Student: The target is a bacterial GNAT superfamily N-acetyltransferase.

Target sequence: MSNLTVRHAKIVDAPEIAVCLSALGYGTECSLVSERLASFADSSTDAVFVASASDLTSMLGVVSVHLLPLFHTTGLLGRITSLAVNPSTHGKGVGKALVSAAEQWAWGKGAKRMEVTSGDHRPAAHGFYQAVGYSLDERRFIKHAAKAS

Starting minibinder: NAAEKLIKMFRELRKDADELQQANDKGEIIDETRIKRIKKLLKALKKLAKKLKNDPEAQKKYGIDFETLAARLKFYADFAKKFEEEAKKQ

Backbone model:
Amino acid sequence: MSNLTVRHAKIVDAPEIAVCLSALGYGTECSLVSERLASFADSSTDAVFVASASDLTSMLGVVSVHLLPLFHTTGLLGRITSLAVNPSTHGKGVGKALVSAAEQWAWGKGAKRMEVTSGDHRPAAHGFYQAVGYSLDERRFIKHAAKAS
Amino acid sequence: NAAEKLIKMFRELRKDADELQQANDKGEIIDETRIKRIKKLLKALKKLAKKLKNDPEAQKKYGIDFETLAARLKFYADFAKKFEEEAKKQ
């Protein structure tokens, strides 16, 4: 892996991104990825980065990051909501490069801190985030909408 | 061989689609010739996919997953249809 490039995602990346997200287990449709990329194209508070090799026949990974205002303090919260890395590139620094790009983007936008929600019971993901400087801080509570909507 | 040709043609297809998208983002008139090339590449890719469906050794050697292939073909078909419809408004 000699020519790792990390850049903002383009709409034409959607099928390759969908493949990467499937490796994370989401089963995400390419049409949803395309819709999200289009809606984020002019956003100042949402970003998606992709990692690719120079020959660009496959996507190595993808990260999404978003800015939230904090009601009770100044500054913004930068939150990573998706990080997917092609398993064939595991251990080659793709995840670290993607997280770094998300962080630099968020810091440049005035984010005060970064947060990520790791998978429920995935210790390997916890080890990765700790290795790149994240601390386990608090638990997350989740409530799902009723199906009557 | 058919697998190598398929991979090369997806690269060509992606390049054409990306250029069409970039030109449209700049406000340029939609290039109907590029839409026709994309549709021609899609037709040829369908034929190659059909040929490779009966060649599991080539599929394994080149890492061809037919679910991923189908998703790619559908994306570019929808992409071409979108731009075809927008071109009619010019």

Tutor: All structures and binding effects here are computed, not measured.

Student: In the binder, R14 forms salt bridges with target D13 and E16, D18 pairs with target K10, and F75 rests on target V12, A14, P15 and C30. What does R14→Q/D18→Q/F75→L do to affinity?

Tutor: Lowers it, in the prediction, and no reliable pose remains. Lost charge pairs or a smaller hydrophobic side chain could each be responsible.

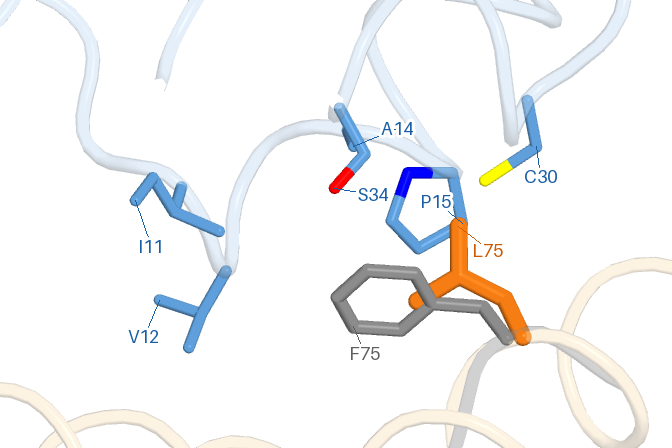
F75→L overlaid on the template's pose near target V12, P15 and C30, with the old side chain gray, the new orange and the target blue. Each close-up shows one of several predicted models, with close polar atoms joined by dashes; a bond that most other predictions lack is treated as absent in the text.

Student: Does R14→Q/D18→N, at those same charge pairs, do anything to binding?

Tutor: Yes, it is predicted to weaken it, leaving the placement uncertain. F75 is intact, so altering this charged pair is enough, though I can't separate the two changes.

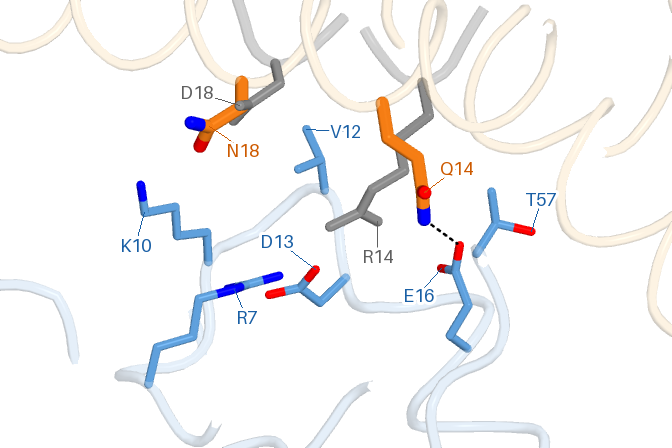
R14→Q/D18→N with target K10, D13 and E16.

Student: R11→V/F75→H alters the binder's contacts with target T57 and the patch around P15. Would skipping it mean missing a better binder?

Tutor: No, computed binding falls sharply, with no trustworthy pose. Polar histidine may suit that hydrophobic patch poorly, and valine lacks arginine's reach.

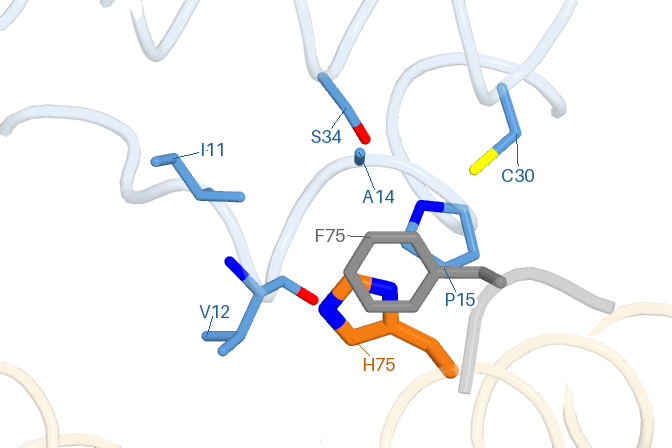
F75→H near target V12, P15 and C30.

Student: Binder I64 has no steady contact, while T68 touches target V19. What does I64→Q/T68→I do?

Tutor: It raises predicted affinity greatly, and this mutant becomes the template. I68 packs against target E16 and V19, while Q64 grazes target N86. Isoleucine's extra nonpolar surface plausibly helps, although Q64 may contribute. The gain comes despite R14 losing its bridge to target E16.

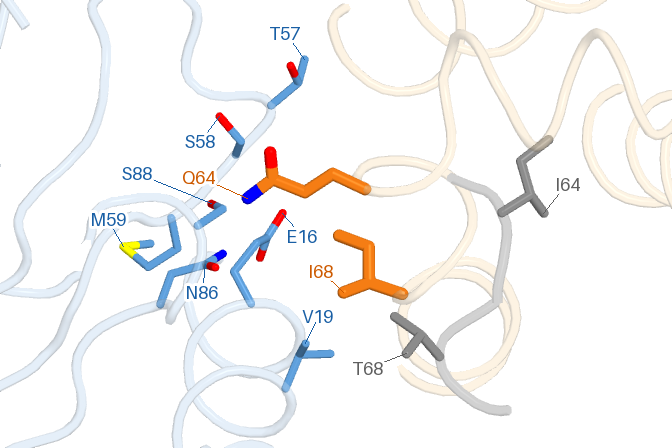
I64→Q/T68→I with target E16, V19 and N86.

Student: Binder Q22 brushes target K10. R72 now lies on target P15, pairs with E16 and hydrogen-bonds to the T57 backbone. Does Q22→F/R72→I affect binding?

Tutor: Yes, the model has it much weaker, without a dependable pose. Isoleucine can make neither of arginine's polar bonds, a likely cost, though F22 could also hurt.

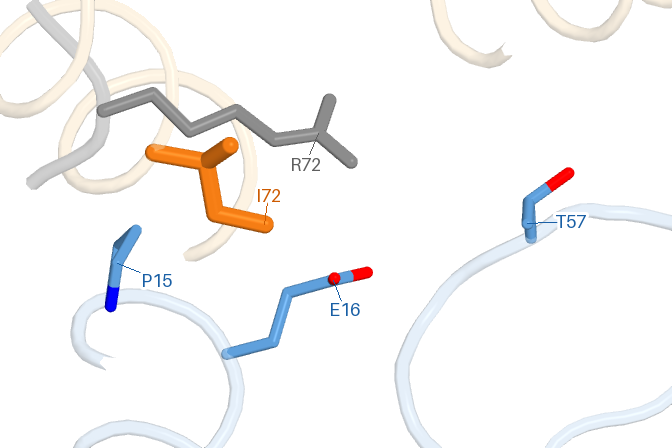
R72→I with target P15, E16 and T57.

Student: Binder Q64 only skims target N86, and F75 covers its patch, including target I11. Would I lose a better binder by dropping Q64→M/F75→Y?

Tutor: No, expected binding drops steeply and the pose becomes uncertain. Tyrosine keeps the ring, but its hydroxyl may fit badly among nonpolar groups. M64 remains a suspect too.

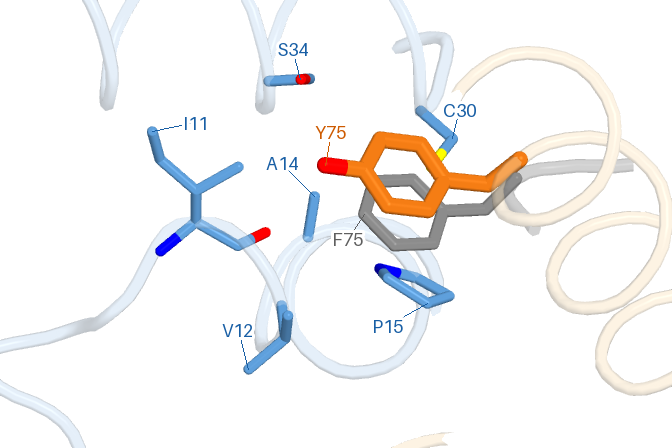
F75→Y overlaid on the template's pose near target I11, P15 and C30.

Student: Binder R11 grazes target T57, while R14 bonds to target D13 and the V12 backbone. How does R11→M/R14→E affect affinity?

Tutor: It lowers it greatly in the prediction, with no credible pose. Glutamate would bring negative charge beside target D13 and E16, where repulsion seems likely.

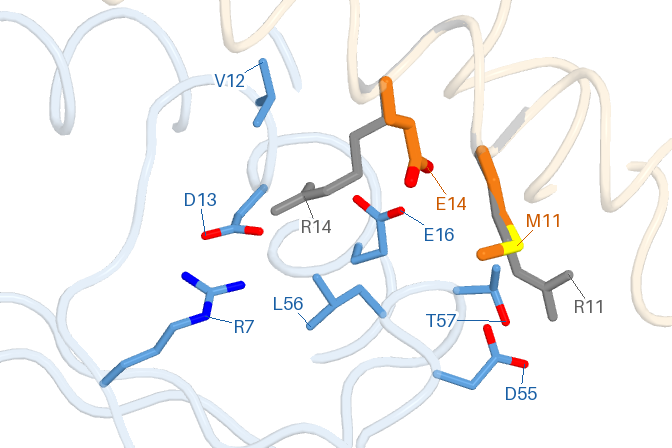
R11→M/R14→E overlaid on the template's pose near target D13, E16 and T57.

Student: Does E12→A/R14→Q matter? Binder E12 has no lasting contact, whereas R14 has those same bonds.

Tutor: Yes, modelled binding is far weaker and the placement unreliable. Neutral glutamine cannot keep the salt bridge to target D13, which points toward position 14 without proving it.

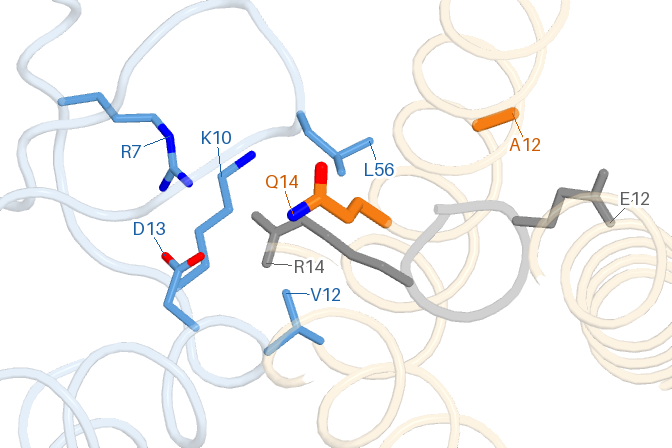
E12→A/R14→Q with target R7, V12 and D13.

Student: Binder M9 makes no steady contact, D18 pairs with target K10 and touches V12, and D65 skims target T57. Would omitting M9→A/D18→Q/D65→L mean missing a better binder?

Tutor: Yes, keep it as the new template; it is predicted to bind better. The pose shifts. Q18 packs on target K10 and V12, L65 brushes target L56, and A9 still has no steady contact. Binder I7 and R72 gain contacts with target L56, and Q64 with T57. That added engagement may explain the gain, and the salt bridge to K10 appears dispensable.

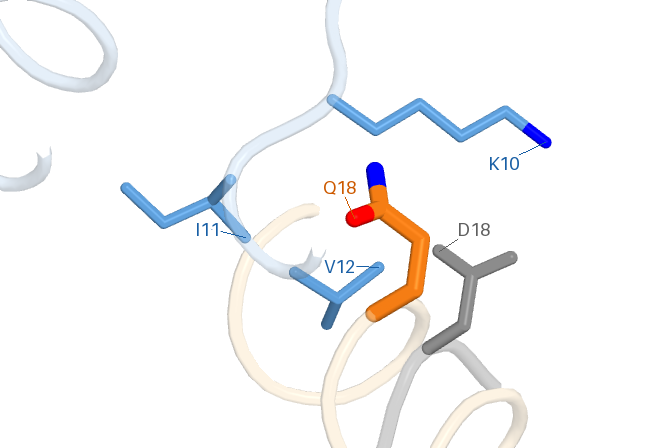
D18→Q with target K10, I11 and V12.

Student: Binder I7 rests on target L56, F10 grazes target E16, D55 and L56, and F75 holds its patch. What does I7→V/F10→E/F75→K do?

Tutor: Predicted affinity plunges, and no convincing pose survives. Charged groups replace two aromatic rings, probably a poor match for these partly nonpolar surfaces.

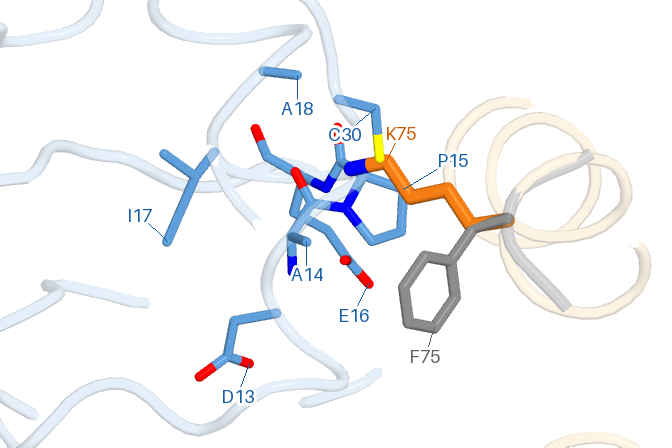
F75→K overlaid on the template's pose near target A14, P15 and C30.

Student: Binder R14 again bridges target D13 and E16, Q21 touches target I11, and R72 bonds to target E16 and the backbone from D55 to T57. Does R14→E/Q21→F/R72→S alter binding?

Tutor: Yes, it weakens computed binding. E14 sits near the like charge of target E16, S72 keeps only target P15, and R11 loses its bridge to target D55. F21 adds packing on target A38 and A41, apparently too little to compensate.

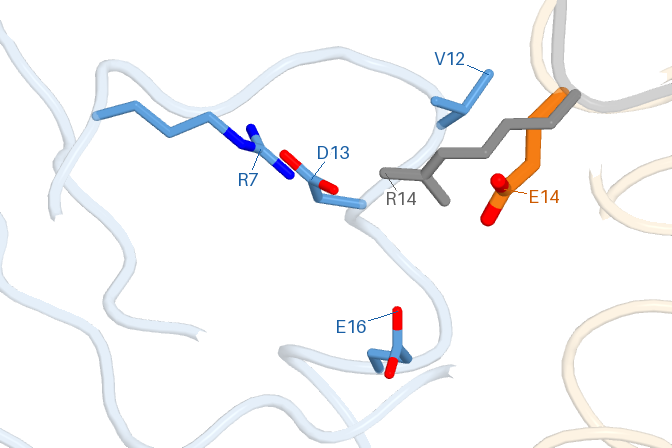
R14→E with target V12, D13 and E16.

Student: Binder A17 brushes target V12, Q18 packs on target K10 and V12, and Q21 on I11. Would passing over A17→V/Q18→E/Q21→M cost me a better binder?

Tutor: No, it is predicted to bind far worse, with no settled pose. Glutamate might have paired with target K10, so the contacts offer no clear explanation.

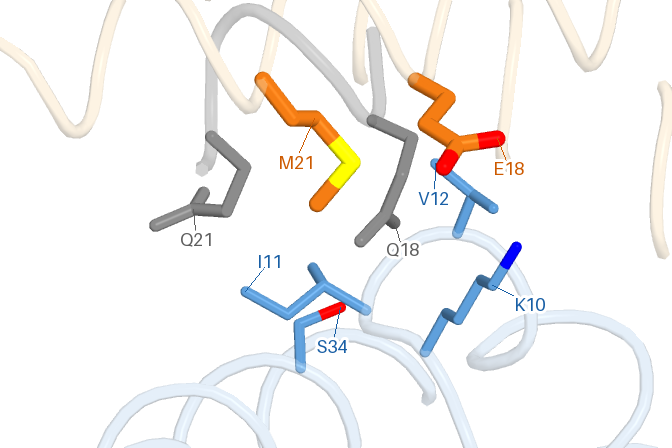
Q18→E/Q21→M with target K10, I11 and V12.

Student: What about R14→M/D25→E/Q64→N? Besides R14's salt bridges, binder D25 skims target A41 and Q64 lies on target T57.

Tutor: Expected affinity falls heavily, and the pose is doubtful. Methionine offers length without charge, suggesting that packing alone may not suffice at 14, though the other changes cloud this.

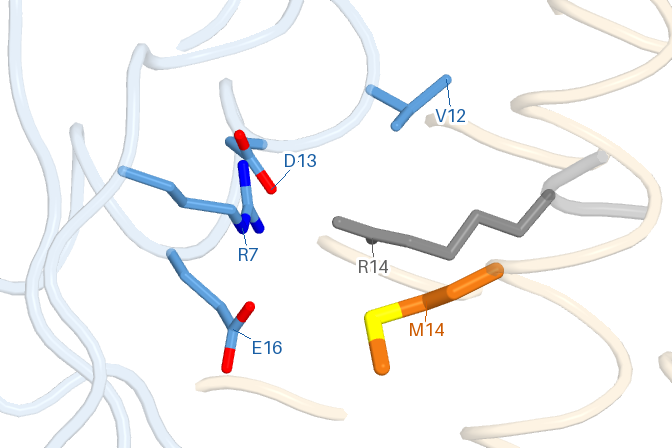
R14→M with target V12, D13 and E16.

Student: Does L13→V/R14→Q/D25→E do anything? Binder L13 has no steady contact, while R14 and D25 sit as before.

Tutor: Yes, modelled binding weakens greatly, without a reliable placement. Losing the bridges to target D13 and E16 is again a plausible cause.

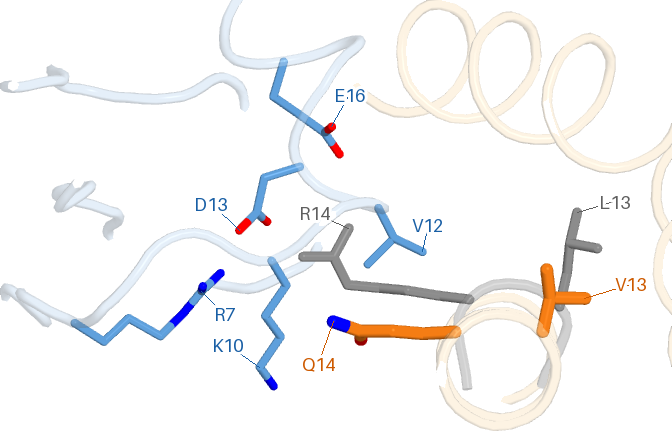
L13→V/R14→Q overlaid on the template's pose near target V12, D13 and E16.

Student: Neither Q22 nor I35 of the binder steadily touches the target. If I drop Q22→E/I35→V, do I miss a better binder?

Tutor: Yes, predicted binding improves, and it becomes the template. Neither new residue makes a steady contact, but Q18 gains a hydrogen bond to the backbone of target I11. The effect may be indirect; the contacts don't reveal how.

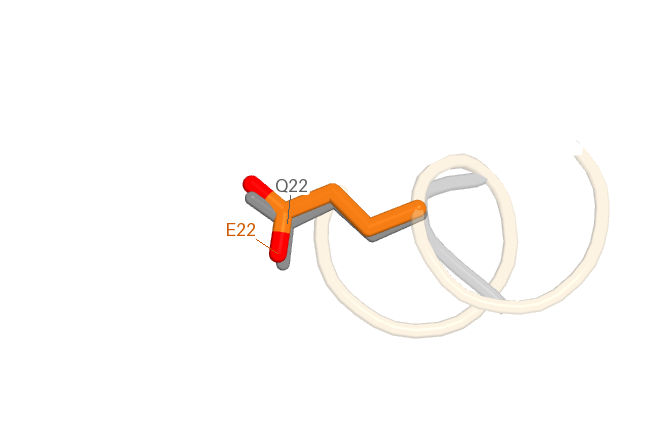
Q22→E, with no target residue close enough to draw.

Student: Binder R11 packs on target D55 and L56 and pairs with D55, while Y76 grazes target V12. What does R11→K/Y76→L do to affinity?

Tutor: Lowers it greatly in the model, leaving no dependable pose. Lysine keeps the charge, so arginine's reach and shape may matter, or Y76 may support the binder's fold.

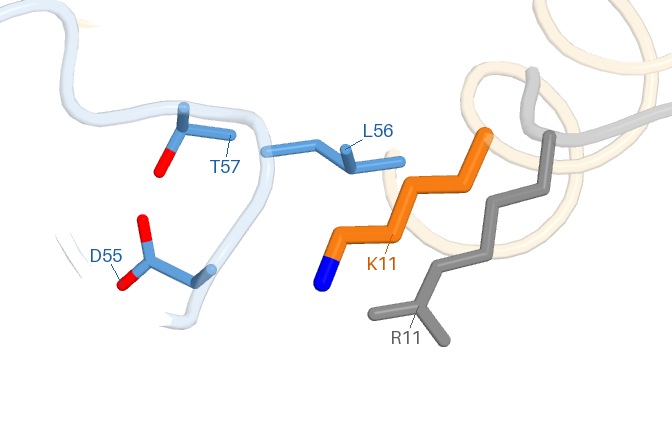
R11→K with target D55, L56 and T57.

Student: Binder F10 rests on target L56, and R72 bonds to target E16 and the D55 and L56 backbone. Does F10→M/R72→E affect binding?

Tutor: Yes, it is predicted to be far weaker. E72 keeps target P15 but faces the like charge of E16, and M10 merely brushes target T57. Binder I7, R11 and Q64 also lose contacts along that loop. Charge reversal probably helps loosen the grip there.

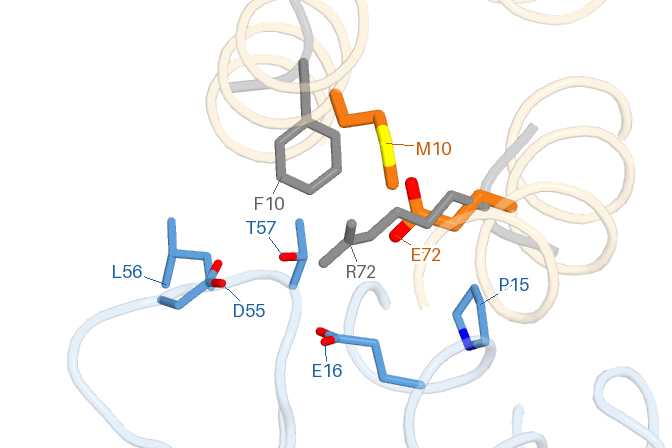
F10→M/R72→E with target P15, E16 and L56.

Student: Which design comes out best?

Tutor: The template carrying M9→A/D18→Q/Q22→E/I35→V/I64→Q/D65→L/T68→I. It is predicted to bind far better than the start, with a confidently modelled interface.

Final sequence: NAAEKLIKAFRELRKDAQELQEANDKGEIIDETRVKRIKKLLKALKKLAKKLKNDPEAQKKYGQLFEILAARLKFYADFAKKFEEEAKKQ

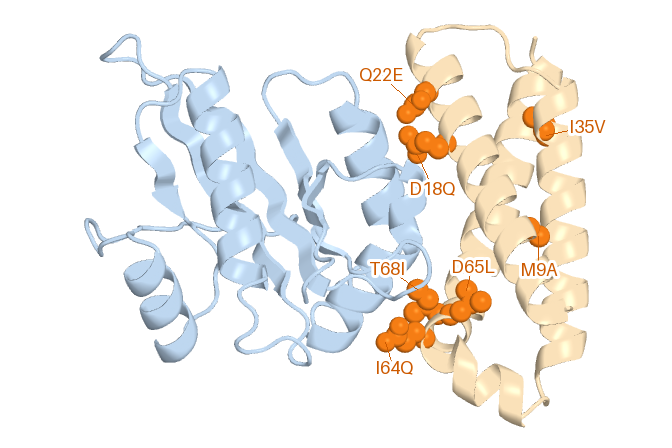
The final complex, with the target pale blue, the binder pale orange and changed side chains as orange spheres.

Student: What does this target want from a binder?

Tutor: The predictions favor arginines at binder positions 11, 14 and 72, facing acidic target D55, D13 and E16, with the latter two arginines also bonding to backbone. They favor phenylalanine at 75 on the patch around target P15, isoleucine at 68 against target V19, and hydrophobic I7 and F10 on target L56. Glutamines at 18, 21 and 64 meet target K10 through V12 and T57.

They disfavor removing or reversing those positive charges, or putting smaller or more polar side chains at 75. Because every mutant combines changes, these preferences are inferences, best supported at 14 and 75, where varied replacements all accompany weaker predicted binding.